Biochemist: The target is a CENP-V/GFA domain-containing protein from Fibularhizoctonia psychrophila: MKYKPHDMKDYGGSYQYPDFPLDSGITPSDPSFVPYHGNCQCKAVTYTAYLPSLSETAVEQCNCSICTSNGYLRAYAQIPDVVFHSGEDSLATYTFNRHQRLHKFCQRCGSSILVDRTGAGMADLWMNVRMFKDVDLNGLRYKVFDGKNLL

The starting nanobody, numbered sequentially along the chain, is: QVQLVESGGGSVQAGGSLRLSCVASGDTSSINIMGWFRQAPGKEREGVAALIVSSGRTYYADSVKGRFTVSLDNAKNTVYLQMNSLKPEDTALYYCAAYVRRKDSDSPNPYGVYWGQGTQVTVSA

Folding the sequences together gives this model.
Amino acid sequence: MKYKPHDMKDYGGSYQYPDFPLDSGITPSDPSFVPYHGNCQCKAVTYTAYLPSLSETAVEQCNCSICTSNGYLRAYAQIPDVVFHSGEDSLATYTFNRHQRLHKFCQRCGSSILVDRTGAGMADLWMNVRMFKDVDLNGLRYKVFDGKNLL
Amino acid sequence: QVQLVESGGGSVQAGGSLRLSCVASGDTSSINIMGWFRQAPGKEREGVAALIVSSGRTYYADSVKGRFTVSLDNAKNTVYLQMNSLKPEDTALYYCAAYVRRKDSDSPNPYGVYWGQGTQVTVSA
């Protein structure tokens, strides 16, 4: 049996797009933080992340194998500044190597959502900026991170 | 620099309670979030609870909601974790964390974090 990747009825293309709340239900840790609303491709997972404006903060582009494979564009967020509106239970976790970074992705559509870095002794998350709504990816500043030589 | 010292860990039977304390010292004005993390043997460190200093808003891992309460005493620069209805799966080394924000950094990561040494919590069946 061959893989059949084009059954659009099974991949959430017909799902009603969820409304993001005008109020995310959290107070950000810094009042200058800007809300970024995100969802996975199938919209089963929806969330808001508060972080410094991406017009003023560079997005990190890592060249290591997992970031390259997933197309990750990394923005840093603190855990209490991220709230899920739906589908947190739909996240699956991938780990490898030392199992210190929890790569969270939508188990329905495979979209890469965030990396939880607490297993590596860090207290923040890498958010995948590709999932943010209303962000012009071509208009962002990028800083290259050479992760290929650290792994 | 921020220094954090945890205390209040110990052994307790399932269903019991413990209260952890974390005293912050040094440049505490830069702290924007105080958090509690835990690490069980053979497992990854995980977030337990957090408190935003400016608003007092709190957040909890699903596994501890309704059982654990984080609070802050600003006069003593001390964050607490009240742990009730303890279960054997709560057994772990518990760490206090203080998050600071660097407003003048050009780095993509504007955050820093300081960790305490940890305090052991053991819950017997």

Structural biologist: All structures and binding outcomes here are computed predictions, not measurements.

Biochemist: What does Arg57→Ala do in the binder's CDR2? The arginine lies against target Ile26 and Thr27 and hydrogen-bonds to the backbone of Gly25.

Structural biologist: Computed binding hardly changes, so the starting design remains the incumbent. Alanine only grazes Thr27, and binder Tyr59 stops packing against target Pro80. The arginine's contacts apparently add little in this setting.

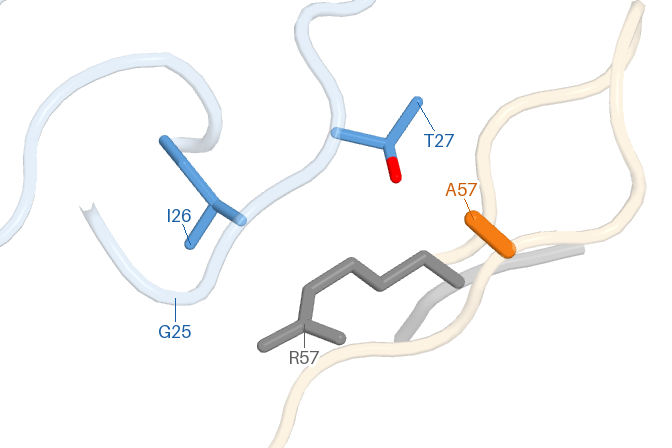
Arg57→Ala beside target Gly25, Ile26 and Thr27, with the old side chain gray, the new one orange and target residues blue. These views use one predicted model apiece and draw its polar contacts as dashes; the description keeps to bonds found in a majority of the models.

Biochemist: In CDR3, binder Pro110 just brushes target Pro52. What about Pro110→Val?

Structural biologist: It ranks worse and is dropped. No reliable pose emerges, so I can only infer that proline's rigid ring helps shape the loop.

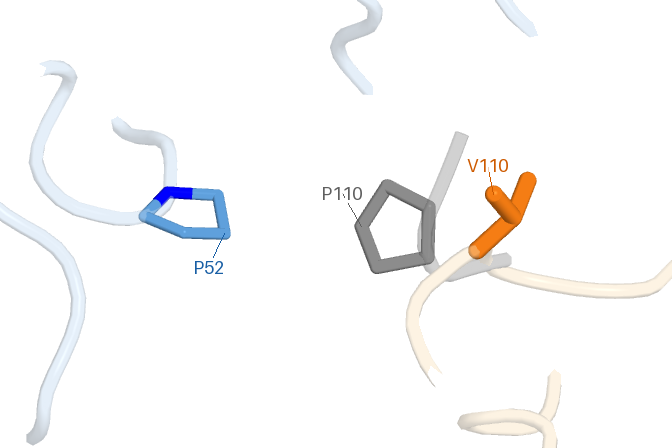
Pro110→Val, overlaid on the earlier design's pose, near target Pro52.

Biochemist: And Tyr59→Asn in CDR2? The tyrosine rests on target Ile26 and Pro80 and hydrogen-bonds to the backbones of Thr27 and Pro80.

Structural biologist: Computed binding goes up, making this variant the incumbent. Asparagine barely reaches target Ile79 and Pro80, but binder Arg57 leaves Gly25 and takes over the backbone hydrogen bonds to Thr27 and Pro80, while binder Ile52 settles against Pro80. The smaller residue probably makes room for its neighbors.

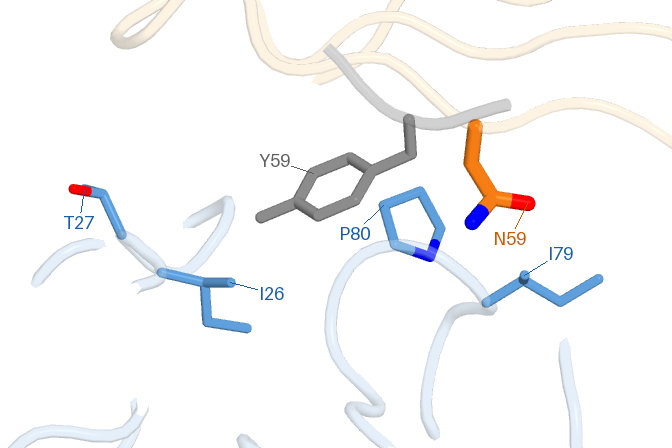
Tyr59→Asn with target Ile26, Thr27, Ile79 and Pro80.

Biochemist: Binder Ser105, in CDR3, lightly touches target Glu56 and Thr57. How does Ser105→Tyr fare?

Structural biologist: It is predicted to impair binding, so serine stays. The variant has no trustworthy pose, which leaves the cause unclear.

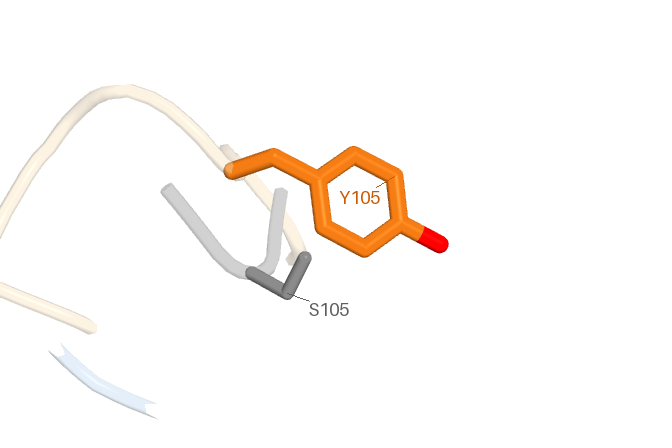
Ser105→Tyr, with no target residue close enough to be drawn.

Biochemist: Tyr111 in CDR3 hydrogen-bonds to target Ser29 and packs against Phe33 and Gln78. What happens with Tyr111→Phe?

Structural biologist: The variant ranks worse and is set aside. Phenylalanine still meets Phe33 and Gln78 and adds target Pro52, Tyr76 and Ala77, but it has no hydroxyl to offer Ser29. The broader packing seems not to make up for that loss.

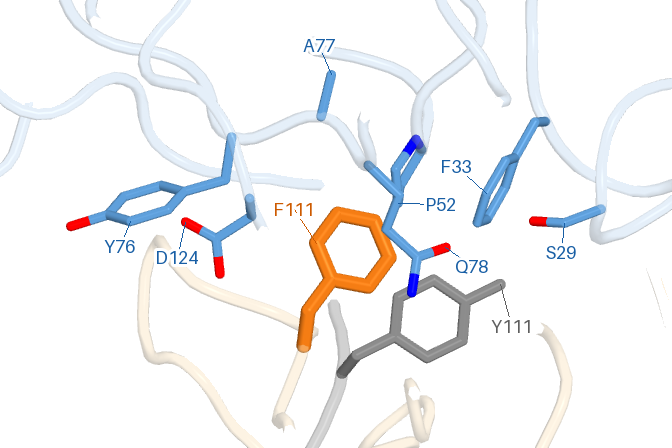
Tyr111→Phe among target Ser29, Phe33, Pro52, Tyr76, Ala77 and Gln78.

Biochemist: In the incumbent carrying Asn59, binder Pro110 sits against target Phe33 and Pro52. What does Pro110→Val do in this background?

Structural biologist: Computed binding goes down sharply, and proline is retained. Again the pose is uncertain. Proline may both restrain CDR3 and fit those target rings in a way that branched valine cannot.

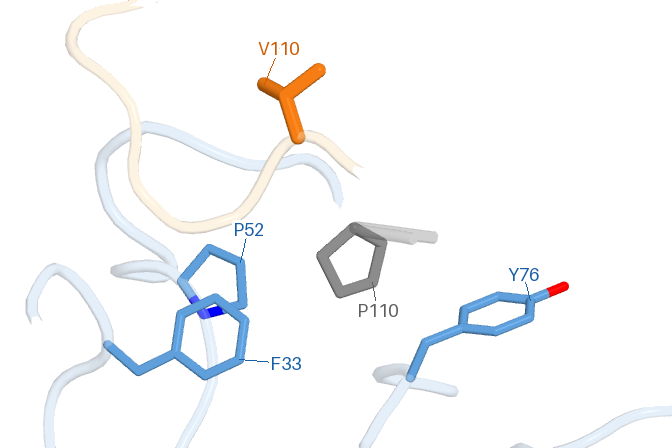
Pro110→Val, overlaid on the earlier design's pose, with target Phe33, Pro52 and Tyr76.

Biochemist: What about Ala50→Trp in CDR2, where alanine makes only glancing contact with target Pro80?

Structural biologist: This variant is predicted to bind far better and becomes the incumbent. Tryptophan packs on target Ile79 and Pro80, while binder Ile52 gives up Pro80. In the framework, binder Glu44 meets target Gly119, and Arg45 gains backbone hydrogen bonds with Thr118 and Gly119. The broad indole likely covers nonpolar surface that a methyl group leaves open.

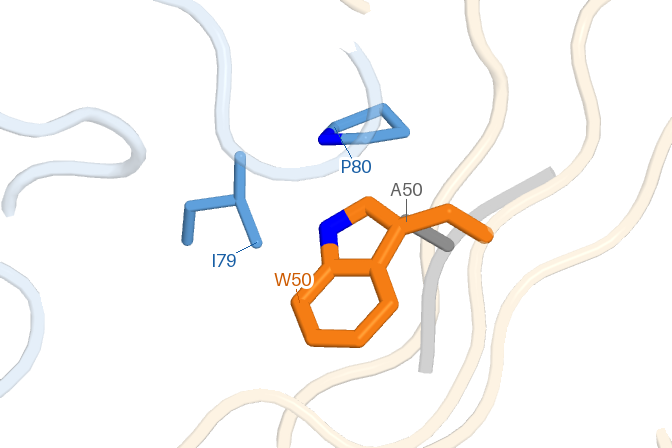
Ala50→Trp next to target Ile79 and Pro80.

Biochemist: In CDR1, Ile33 packs against target Ser29, Gln78 and Pro80. What comes of Ile33→Val?

Structural biologist: It is predicted to destabilize the complex, so isoleucine stays. Valine holds only Pro80, and binder Glu44 and Arg45 lose their contacts with target Gly119. One carbon shorter, it presumably cannot span the site.

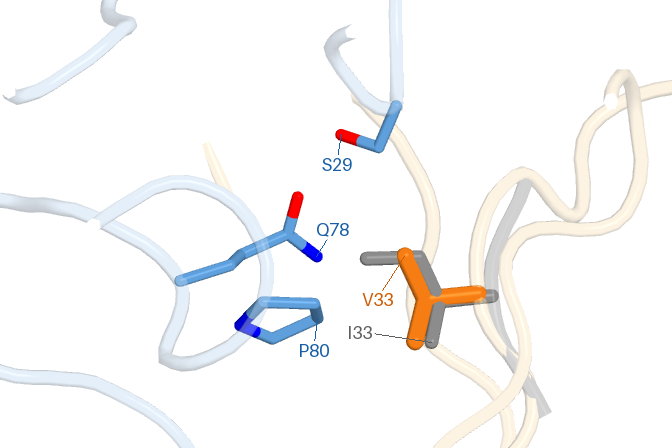
Ile33→Val with target Ser29, Gln78 and Pro80.

Biochemist: Binder Asn109, in CDR3, leans on target Tyr76. How about Asn109→Phe?

Structural biologist: That ranks far worse and is discarded. With no dependable pose, any reason is tentative, but a bulky ring may not fit where the small amide sits.

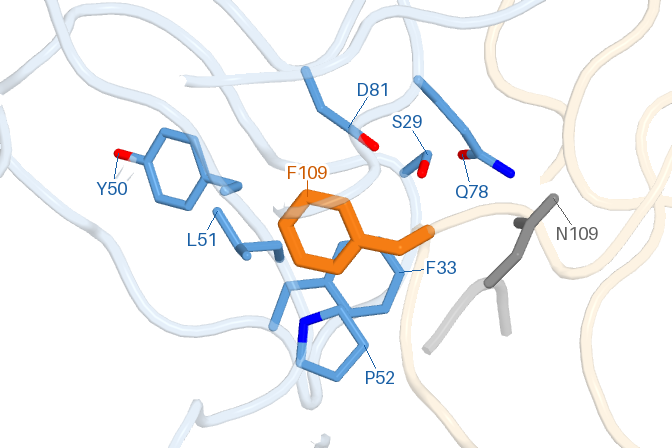
Asn109→Phe, overlaid on the earlier design's pose, with target residues including Phe33, Tyr50, Pro52 and Gln78.

Biochemist: Next door, binder Pro108 contacts target Glu60, Tyr76 and Lys143. What does Pro108→Gln give?

Structural biologist: Computed binding goes down, and the incumbent stands. Glutamine keeps Glu60 and Lys143 and reaches target Ala58, and binder Asn109 gains a hydrogen bond to target Asp124. However, position 108 no longer packs on Tyr76, whose aromatic ring probably prefers a nonpolar partner.

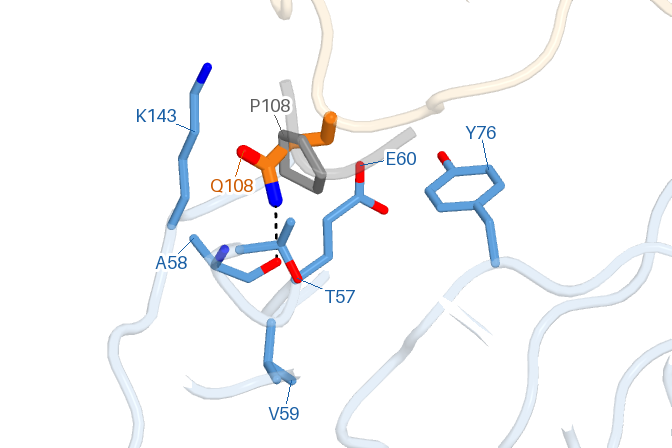
Pro108→Gln near target Ala58, Glu60, Tyr76 and Lys143.

Biochemist: Gly112 in CDR3 has no persistent contact with the target. What is the effect of Gly112→Lys?

Structural biologist: It is predicted to improve binding greatly, and the variant takes over as incumbent. Lysine has no persistent contact either. Elsewhere, binder Asn32 gains hydrogen bonds to target Asp30 and the Ser29 backbone, binder Ser55 meets target Thr27, and binder Tyr111 leaves target Tyr76 and Ala77. The effect looks indirect: replacing glycine may stiffen the loop, or the positive charge may suit nearby acidic target residues. The contacts do not settle it.

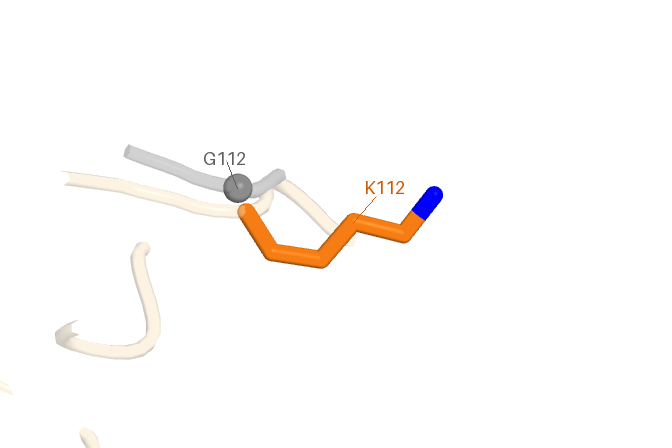
Gly112→Lys, with no target residue near enough to be shown.

Biochemist: And Ser107→His? That CDR3 serine only skims target Thr57.

Structural biologist: It ranks about the same, so the incumbent is kept. Histidine forms no lasting target contact, suggesting that this position is peripheral.

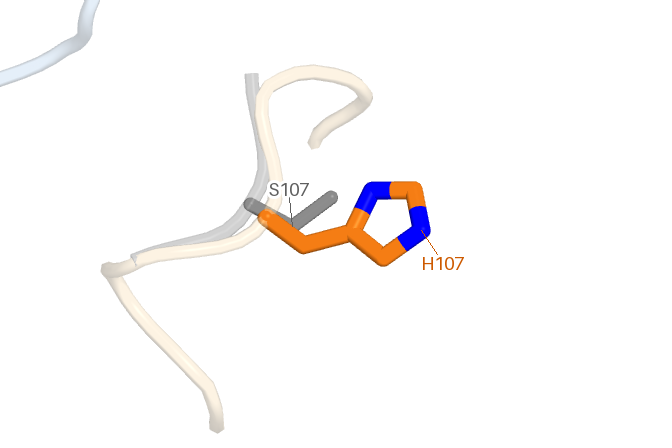
Ser107→His, with no target residue within drawing range.

Biochemist: Binder Tyr111 still hydrogen-bonds to target Ser29 and rests on Phe33 and Gln78. What about Tyr111→Arg?

Structural biologist: The variant is predicted to bind far worse and is not carried forward. Arginine keeps those same contacts, though binder Asn32 loses its hydrogen bond to target Asp30. The contacts alone hardly explain so large a drop. Perhaps a flexible, charged chain is a poor substitute for an aromatic ring beside Phe33.

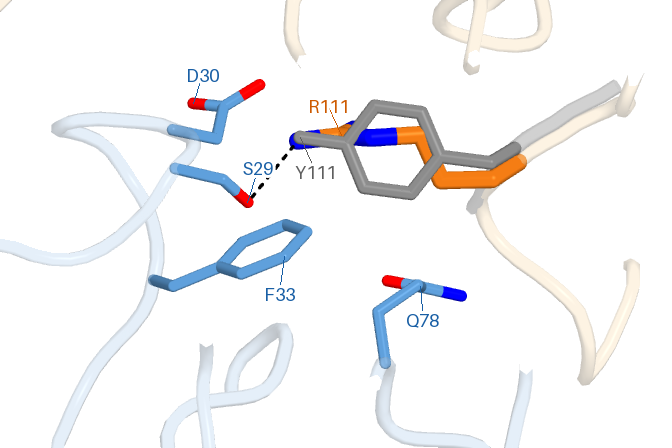
Tyr111→Arg with target Ser29, Asp30, Phe33 and Gln78.

Biochemist: What does Tyr111→Lys do at that same site among target Ser29, Phe33 and Gln78?

Structural biologist: Computed binding goes down steeply, and tyrosine remains. No convincing pose is found. Taken with phenylalanine and arginine, this suggests that the site wants both the ring and the hydroxyl.

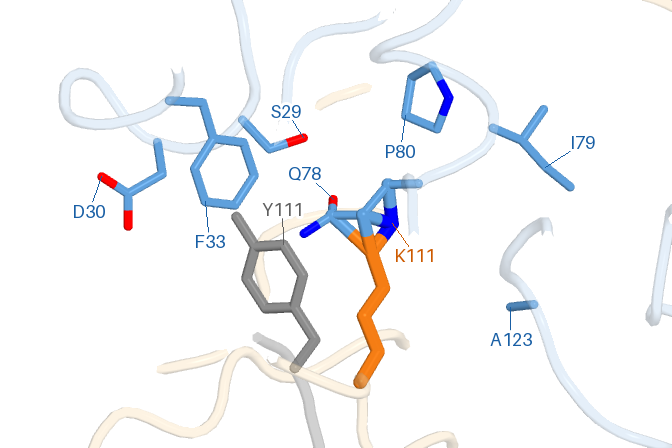
Tyr111→Lys with target residues including Ser29, Asp30, Phe33 and Gln78.

Biochemist: Binder Pro108 now rests on target Glu60 and Tyr76. How does Pro108→Leu compare?

Structural biologist: Computed binding is essentially unchanged, so the incumbent holds. Leucine keeps both contacts and adds target Ala58 and Lys143. Unlike glutamine, it stays on Tyr76, which suggests that nonpolar packing matters more here than proline's rigidity.

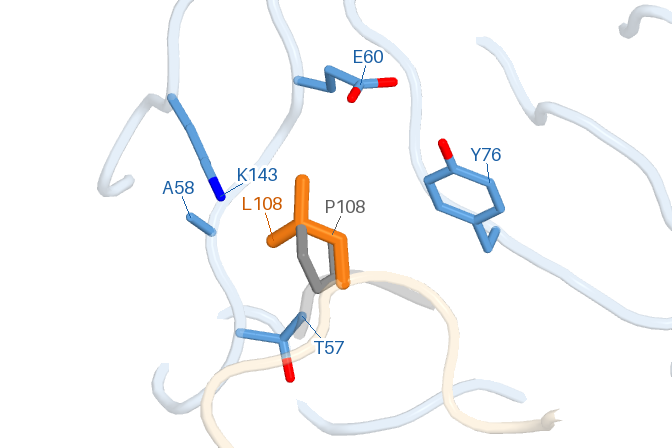
Pro108→Leu near target Ala58, Glu60, Tyr76 and Lys143.

Biochemist: What about Ile33→Asn in CDR1, where isoleucine lies across target Ser29, Gln78 and Pro80?

Structural biologist: It ranks worse and is not adopted. Asparagine only brushes Ser29 and Pro80 and, like valine, misses Gln78. Isoleucine's reach and nonpolar bulk seem to suit this spot.

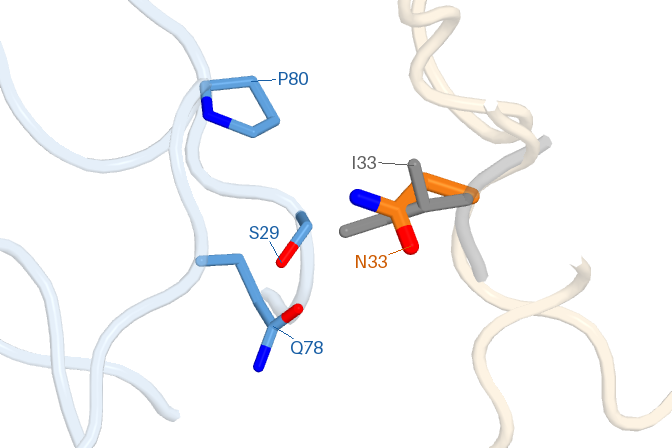
Ile33→Asn with target Ser29, Gln78 and Pro80.

Biochemist: Which design is best overall?

Structural biologist: The one combining Tyr59→Asn, Ala50→Trp and Gly112→Lys. It ranks far better than the start, and its interface is predicted with confidence. Its sequence is: QVQLVESGGGSVQAGGSLRLSCVASGDTSSINIMGWFRQAPGKEREGVAWLIVSSGRTNYADSVKGRFTVSLDNAKNTVYLQMNSLKPEDTALYYCAAYVRRKDSDSPNPYKVYWGQGTQVTVSA

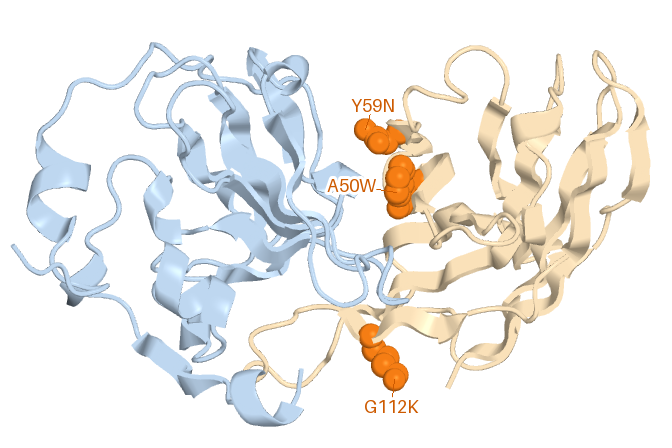
The whole final complex, with the target pale blue, the binder pale orange and side chains that differ from the start as orange spheres.

Biochemist: So what does this target want from a binder?

Structural biologist: The predictions favor nonpolar cover around target Pro80: a large aromatic such as tryptophan at binder position 50, which also reaches target Ile79, and isoleucine at 33, spanning toward target Ser29 and Gln78. Nearby, they prefer asparagine to tyrosine at 59, apparently leaving binder Arg57 room to bond to the target backbone.

In CDR3, they favor Tyr111, with its ring against target Phe33 and its hydroxyl at Ser29, and Pro110 against target Phe33 and Pro52. Binder position 108 accepts proline or leucine on target Tyr76, while 109 does better with asparagine than phenylalanine. Lysine is favored over glycine at 112, seemingly indirectly, and 107 tolerates histidine. Binder Asn32 and Arg101 also engage target Asp30, and Tyr99, Val113 and Trp115 gather on target Ala123, though no variant tests them.

The predictions argue against shorter or polar residues at binder position 33, aromatic bulk at 105 or 109, glutamine at 108, valine at 110, and either dropping the hydroxyl or introducing a positive charge at 111.